The starting design is a 121-residue nanobody that sits mainly against the strands and adjoining loops of bacterial SsrA-binding protein. All structures and binding effects described here are computed, and none is measured.

Target: MTKEARERDITQNRRAFHEYHILERFEAGLVLTGSEVKSLRDNRVHLKDAYARFFGEELFLVGSHISPYGPASQFGHDPERTRKLLMHRRELDRLRGRVQERGFTLVPLRLYWSKGRAKAELGLGQGKKLHDKRVAIRERMERREMDRAMARGRQRGR

Starting nanobody: QVQLQESGGGLVQPGGSLRLSCAASGFTLSGHLTYWVRQAPEKGLEWVSVITILEGRTYYADSVKGRFTVSRDNAKNTLYLQMNSLKPEDAAQYYCAKEVGLPDAEPRFVRGQGTQVTVSS

Here is the predicted structure of the unmutated complex.
Amino acid sequence: MTKEARERDITQNRRAFHEYHILERFEAGLVLTGSEVKSLRDNRVHLKDAYARFFGEELFLVGSHISPYGPASQFGHDPERTRKLLMHRRELDRLRGRVQERGFTLVPLRLYWSKGRAKAELGLGQGKKLHDKRVAIRERMERREMDRAMARGRQRGR
Amino acid sequence: QVQLQESGGGLVQPGGSLRLSCAASGFTLSGHLTYWVRQAPEKGLEWVSVITILEGRTYYADSVKGRFTVSRDNAKNTLYLQMNSLKPEDAAQYYCAKEVGLPDAEPRFVRGQGTQVTVSS
């Protein structure tokens, strides 16, 4: 019996395949709270605007949305909190090397159950529609400045 | 609605100290990657520090390591930057920032209006 035979999908990020050429795929564990696990069992999650990024040796999933669980949803978790991703060290180091290449974005492709644990499949993606993403010059310059500042931080945190 | 409000800037002599604050609303700081960045005249934005989720590891730019300390008060939902041994090159507008997702595959950050730090001889 293969590990794939025991997997069951929670959600798929279909938008990622429309917006990126996916060059490689990686599996990661996902650090969740108890209330988030309950929400995932009901498939109350989407990955539409999510991506993953490194700081130092840590990998984080940003922008994933896990809805609160049940009738007492006002007491649940922050639906868009940043979540930690887990990989074996050797694979994490290889992924970090690949992500440092210019023009790549690490996006979640799907969440699934494997051996009773929630997992994420990550795709190393290259954007398809770069020329269609133009915005007002001021907004574009401000975003570029922030991205450069954060890129220097990622390099430093290595 | 997600909002960030920086405060605590001012005029200080070289070697002095300041403590910046960033009050957050509409989200829980401990659950998000949150940053300090700065912008000096004639320079672009410079990354200063980050504190990660939950128990929070901290990372610093080389230019401020050993002098600045980022911290978070979860009860007040407030991010702090303690700045010691300030130098003239630290003078800048300081912003805190929260990373958001990639709408339309473009990276985006939410930041406040900033607080000015001036270091005069």

Numbering runs sequentially along each chain, without an antibody scheme. The binder's CDR1 and CDR2 loops cover target F55 and F60, chiefly through L33, Y35, V50, I53 and Y59. In CDR3, E99 forms a salt bridge with target R53, and L102 lies against target Y51. Framework W47 rests on helical target residue A149. Each variant is built on and compared with the best design so far, called the reference.

Q: Assume G31→N + V100→I + R108→F are introduced. Is binding predicted to drop?

A: No, it is predicted to rise, and this variant becomes the reference. In CDR1, N31 keeps a backbone hydrogen bond with target T82 and adds packing against target R81. In CDR3, I100 has no stable partner and F108 only grazes target R140. The pose also shifts, and no single substitution can take the credit.

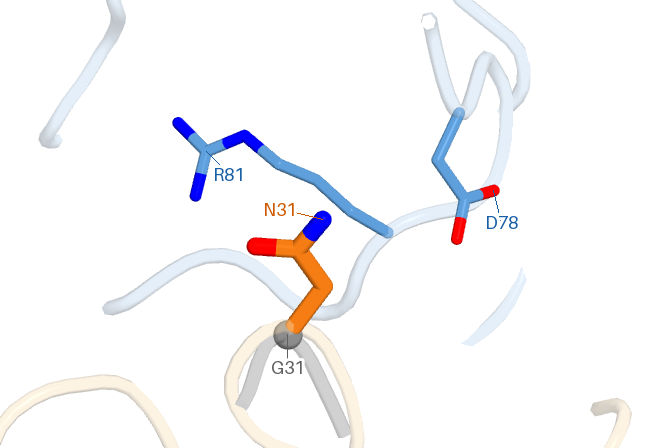
G31→N beside target D78 and R81, with the old side chain gray, the new one orange and target residues blue. Here and below, any dashes link polar atoms that lie close in one sampled model; only those that persist from model to model count as bonds in the text.

Q: What is I53→S likely to do to binding?

A: Likely diminish it sharply. In CDR2, I53 packs against target F60, T82 and R83, whereas the serine variant cannot be placed reliably. A small polar side chain is probably a poor cover for the target's F60 ring.

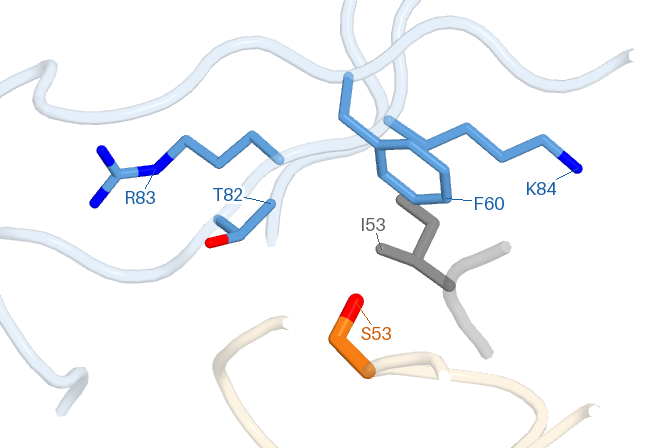
I53→S with target F60, T82, R83 and K84.

Q: Would dropping A105→L from the panel mean missing a better binder?

A: Yes, it is predicted to bind better and becomes the reference. The CDR3 alanine only brushes target R15, E19 and Y20, while leucine settles against R15 and E19, plausibly by reaching the hydrocarbon portions of these charged side chains. The pose adjusts, and binder L102 gains a backbone hydrogen bond to target R15.

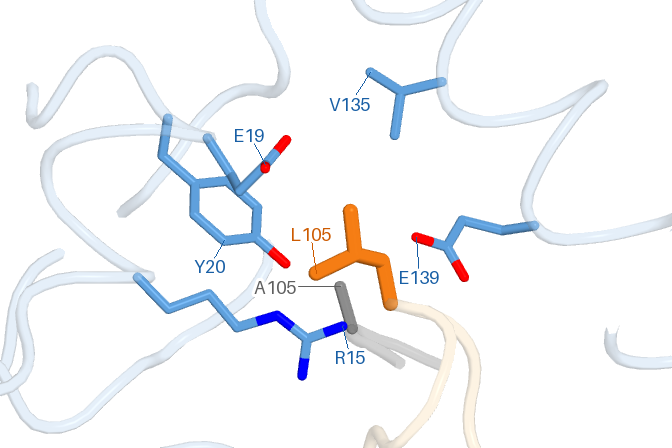
A105→L near target R15, E19 and Y20.

Q: Is L33→K + Y59→I + L102→V a gain, a loss or neutral for binding?

A: A large predicted loss, with no dependable pose. In the reference, L33 lies among target R53, F55, F60 and T82, Y59 hydrogen-bonds to target F55 and E58, and L102 covers target Y51. Burying a lysine beside an arginine may be costly, but the three effects cannot be separated.

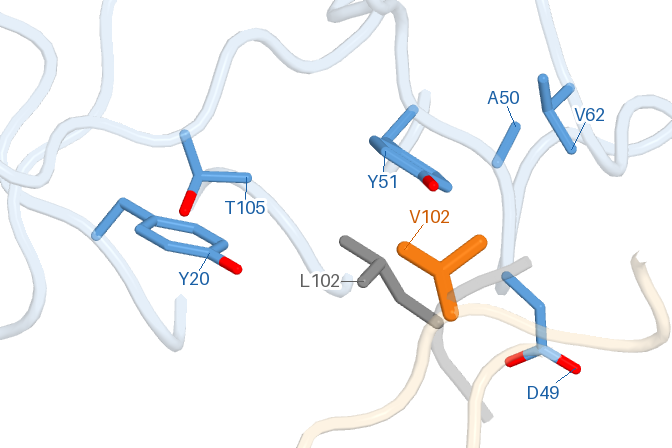
L102→V laid onto the reference pose, near target D49, Y51 and V62.

Q: Does G101→I make the association less stable?

A: Yes, it is predicted to be far less stable, and no convincing pose emerges. This CDR3 glycine lightly touches target D49, Y51 and V62. A branched side chain may crowd that space or disfavor the backbone shape that glycine permits.

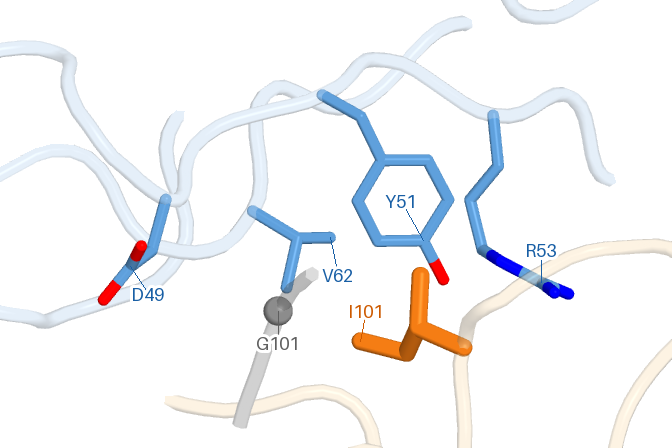
G101→I laid onto the reference pose, with target D49, Y51, R53 and V62.

Q: Suppose E99→M is introduced. Is binding predicted to drop?

A: Yes, it is predicted to drop steeply, and the binder's placement becomes uncertain. E99 pairs with target R53, hydrogen-bonds to target Y51 and packs against both, as well as target V62. Methionine offers similar reach without the carboxylate, suggesting that packing alone is not enough here.

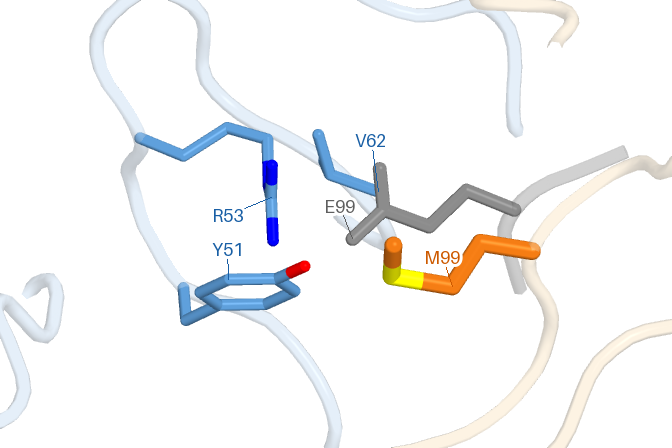
E99→M laid onto the reference pose, facing target Y51, R53 and V62.

Q: What is I53→V + L102→Y + P107→Y likely to do to binding?

A: Likely diminish it greatly. V53 no longer reaches target R83. Y102 keeps the backbone bond with target D49 but loses target R15 and Y51, and Y107 leaves Y51 for target R143. The shifted pose adds contacts with target M146 and G153, though binder L105 loses target E19. Reduced packing around Y51 may contribute, but no substitution is isolated.

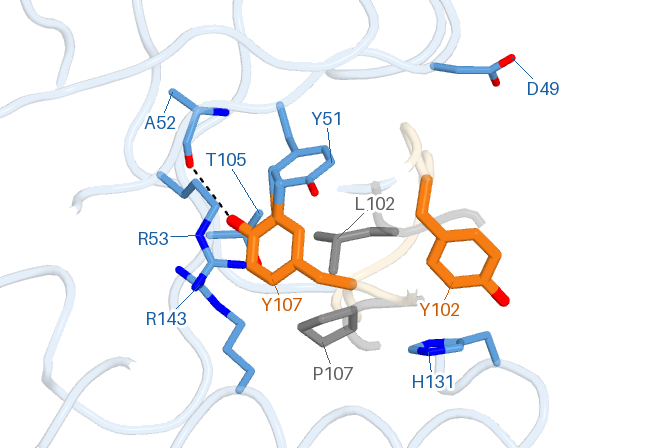
L102→Y + P107→Y near target D49, Y51 and R143, with the old binder laid onto the new pose.

Q: Would leaving out N31→T mean missing a better binder?

A: No, predicted binding is about the same, so N31 stays. Threonine preserves both the packing against target R81 and the backbone bond with target T82, despite some rearrangement nearby. Either small polar side chain seems adequate.

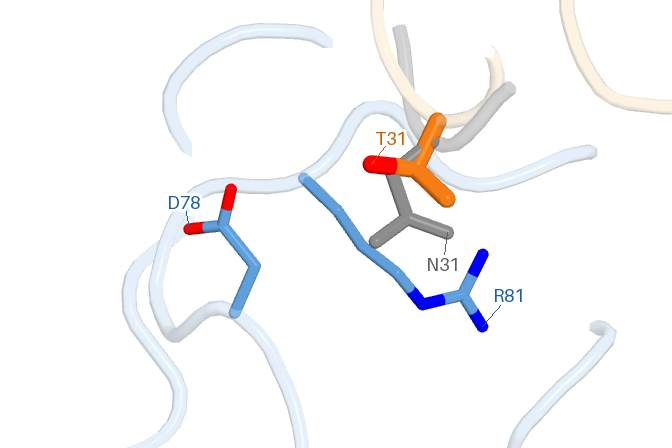
N31→T beside target D78 and R81.

Q: Does Y35→L count as gain, loss or neutral?

A: A predicted loss. The binder's tyrosine rests against target F55, which leucine scarcely reaches, and binder L102 loses its bond to target R15. The broad aromatic ring probably suits F55 better than a shorter aliphatic group.

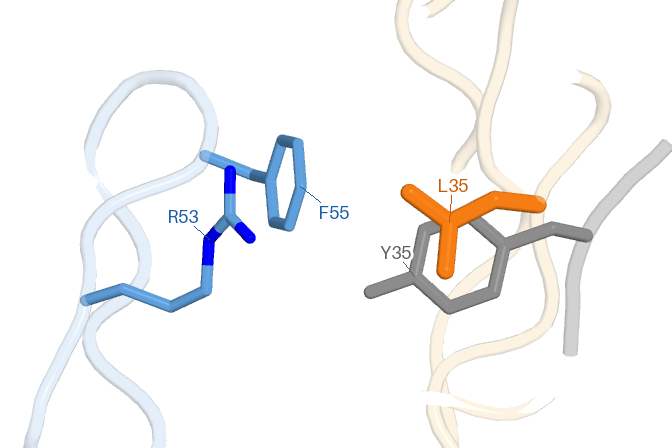
Y35→L with target R53 and F55.

Q: Does N31→G + E99→D + L105→A destabilize the association?

A: Yes, the modelled association is much less stable. G31 gives up packing with target R81, and A105 loses target R15 and E19. D99 retains the salt bridge with target R53 but loses target Y51, perhaps because it is one carbon shorter. As the pose moves, binder L102 also leaves Y51. The cost may be shared among all three substitutions.

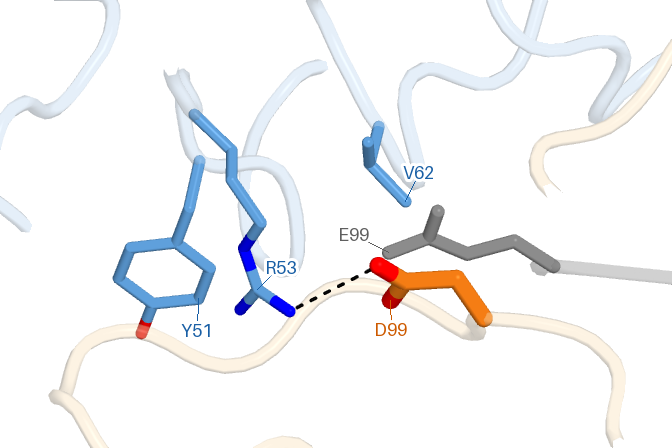
E99→D facing target Y51, R53 and V62.

Q: If Y59→K is introduced, is binding predicted to drop?

A: Yes, the predicted drop is large, with no trustworthy pose. This CDR2 tyrosine lies against target F55 and G56 and hydrogen-bonds to the F55 backbone and target E58. A flexible, charged lysine probably cannot reproduce that combination of flat surface and well-placed hydroxyl.

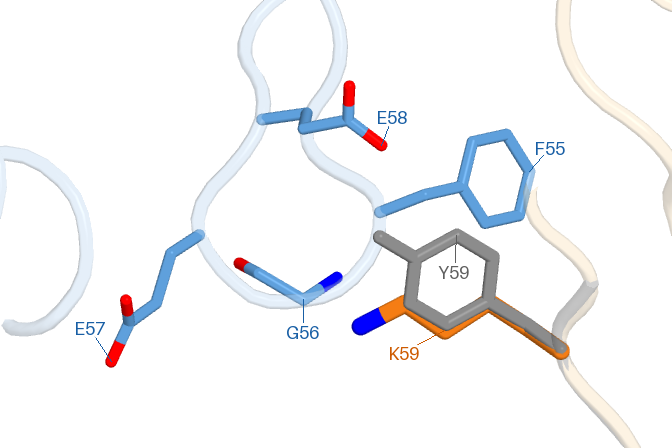
Y59→K laid onto the reference pose, near target F55, G56 and E58.

Q: What is P103→R likely to do to binding?

A: Likely enhance it, and this variant becomes the reference. The contacts do not explain why. The proline's backbone hydrogen bond to target R15 disappears, and arginine finds no lasting partner. The shifted pose also loses the bonds from binder L102 to target R15 and from binder Y59 to target E58, so these appear dispensable.

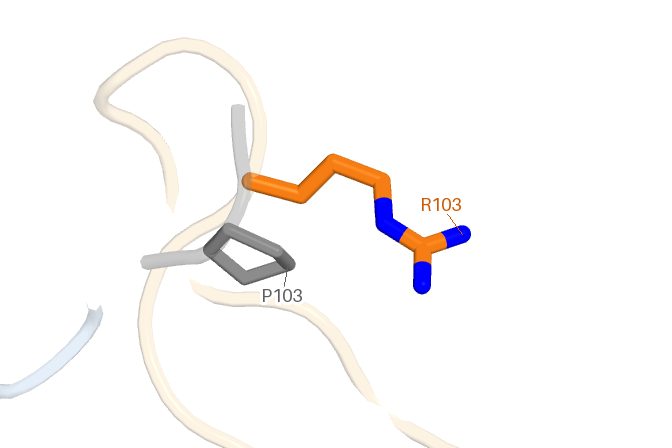
P103→R with the old binder laid onto the new pose and no target residue close enough to draw.

Q: Is F27→N + Y35→Q + L102→N best labelled gain, loss or neutral?

A: A large predicted loss, leaving the pose unresolved. In the reference, F27 just grazes target D78, Y35 covers target F55, and L102 lies against target D49 and Y51. Three polar amides probably supply too little hydrophobic surface, though their individual roles are unknown.

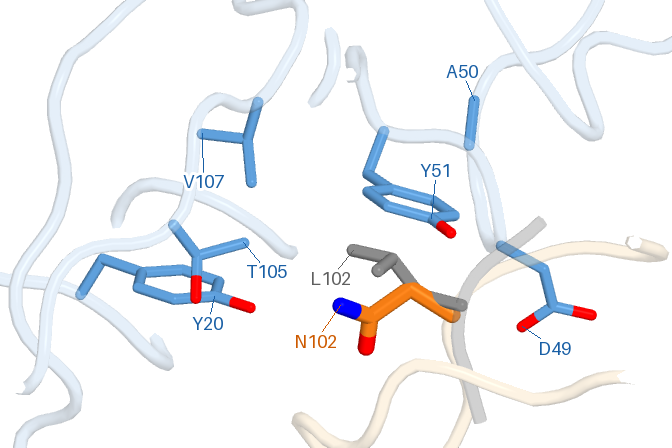
L102→N near target Y20, D49 and Y51.

Q: Does Y59→M make the complex less stable?

A: Yes, computed stability falls. Methionine still touches target F55 and reaches target M150 and R154, but the hydrogen bond to the F55 backbone is gone. In the altered pose, binder L33 and Y35 both lose F55, suggesting that tyrosine helps hold the whole patch in register.

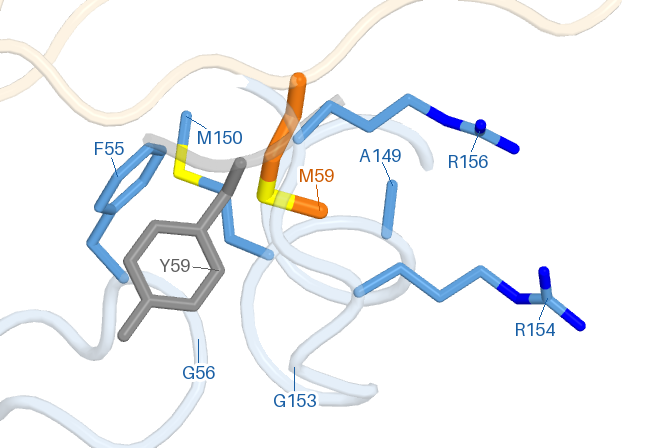
Y59→M with target F55, G56, M150 and R154.

Q: Assume G101→L is introduced. Is binding predicted to drop?

A: Yes, it is predicted to drop. Leucine packs against target D49, where glycine makes only light contact, and the pose shifts, bringing binder E106 against target R140. Together with the isoleucine result, this suggests that room or backbone freedom matters more here than added contact.

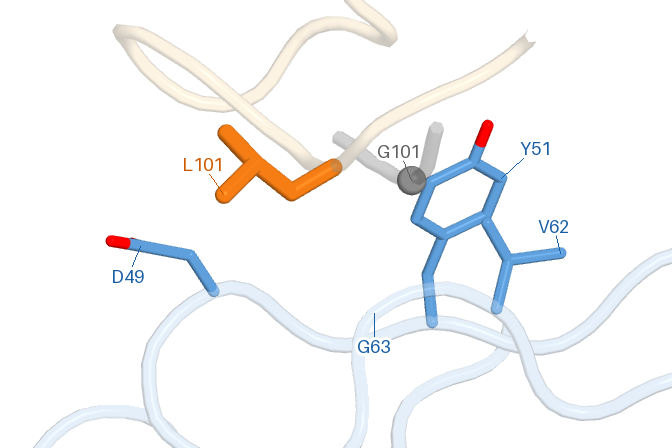
G101→L with target D49, Y51, V62 and G63.

Q: Would omitting D104→L mean missing a better binder?

A: No, it is predicted to bind about equally well and is not carried forward. Neither side chain holds a contact with the target, which may explain the tolerance. The pose changes and adds contacts elsewhere, including a salt bridge from binder E106 to target R144, without a clear benefit.

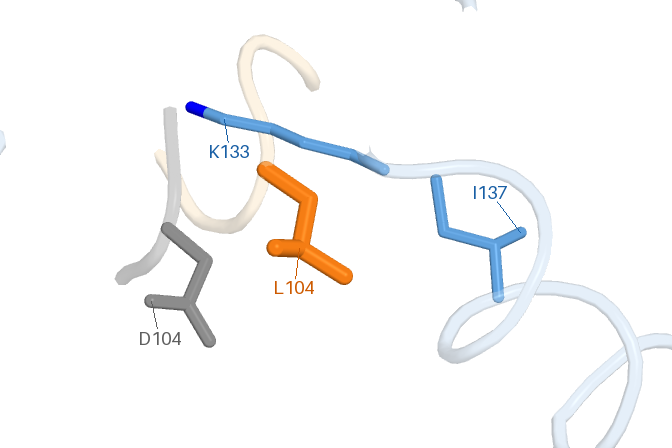
D104→L near target K133 and I137.

Q: What is Y59→R likely to do to binding?

A: Likely diminish it. Arginine abandons target F55 and G56 to lie against target M150 and hydrogen-bond to the backbone of target G153. The pose shifts, and binder E99 loses its packing with target Y51. Like lysine and methionine, this flexible chain seems a poor stand-in for tyrosine's ring and hydroxyl.

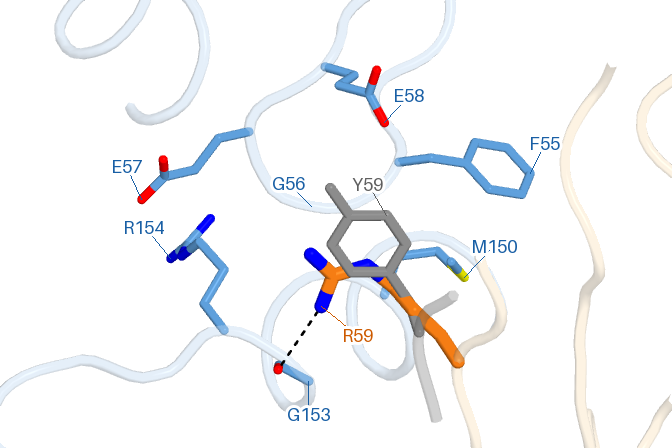
Y59→R with target F55, G56, M150 and G153.

The best design carries G31→N + V100→I + P103→R + A105→L + R108→F. It has a confidently modelled interface and is predicted to bind far better than the start.

Final nanobody: QVQLQESGGGLVQPGGSLRLSCAASGFTLSNHLTYWVRQAPEKGLEWVSVITILEGRTYYADSVKGRFTVSRDNAKNTLYLQMNSLKPEDAAQYYCAKEIGLRDLEPFFVRGQGTQVTVSS

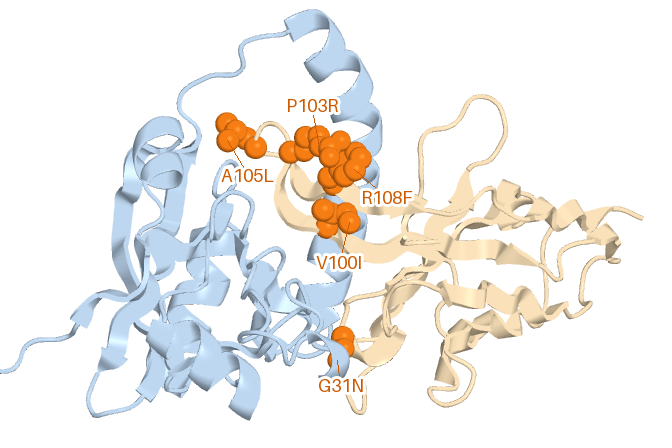
The final complex, with the target pale blue, the binder pale orange and side chains that differ from the start as orange spheres.

The predictions favor a binder that covers two patches. Over target F55 and F60, they favor hydrophobic bulk at binder position 53, an aromatic ring at 35 and tyrosine at 59. Around target D49, Y51 and R53, they favor glutamate at binder position 99 and glycine at 101. Binder L33 and L102 pack within these respective patches, although both are varied only alongside other substitutions.

At the edge, leucine at binder position 105 improves predicted binding and ends up against target E19 and Y20. On the binder, position 31 accepts asparagine or threonine, 104 accepts aspartate or leucine, and 103 does better with arginine than proline for no evident reason. The predictions argue against shrinking the side chains that cover the target's aromatic rings, removing the carboxylate at 99, adding bulk at 101 or trading Y59 for a flexible chain, even when new contacts appear elsewhere.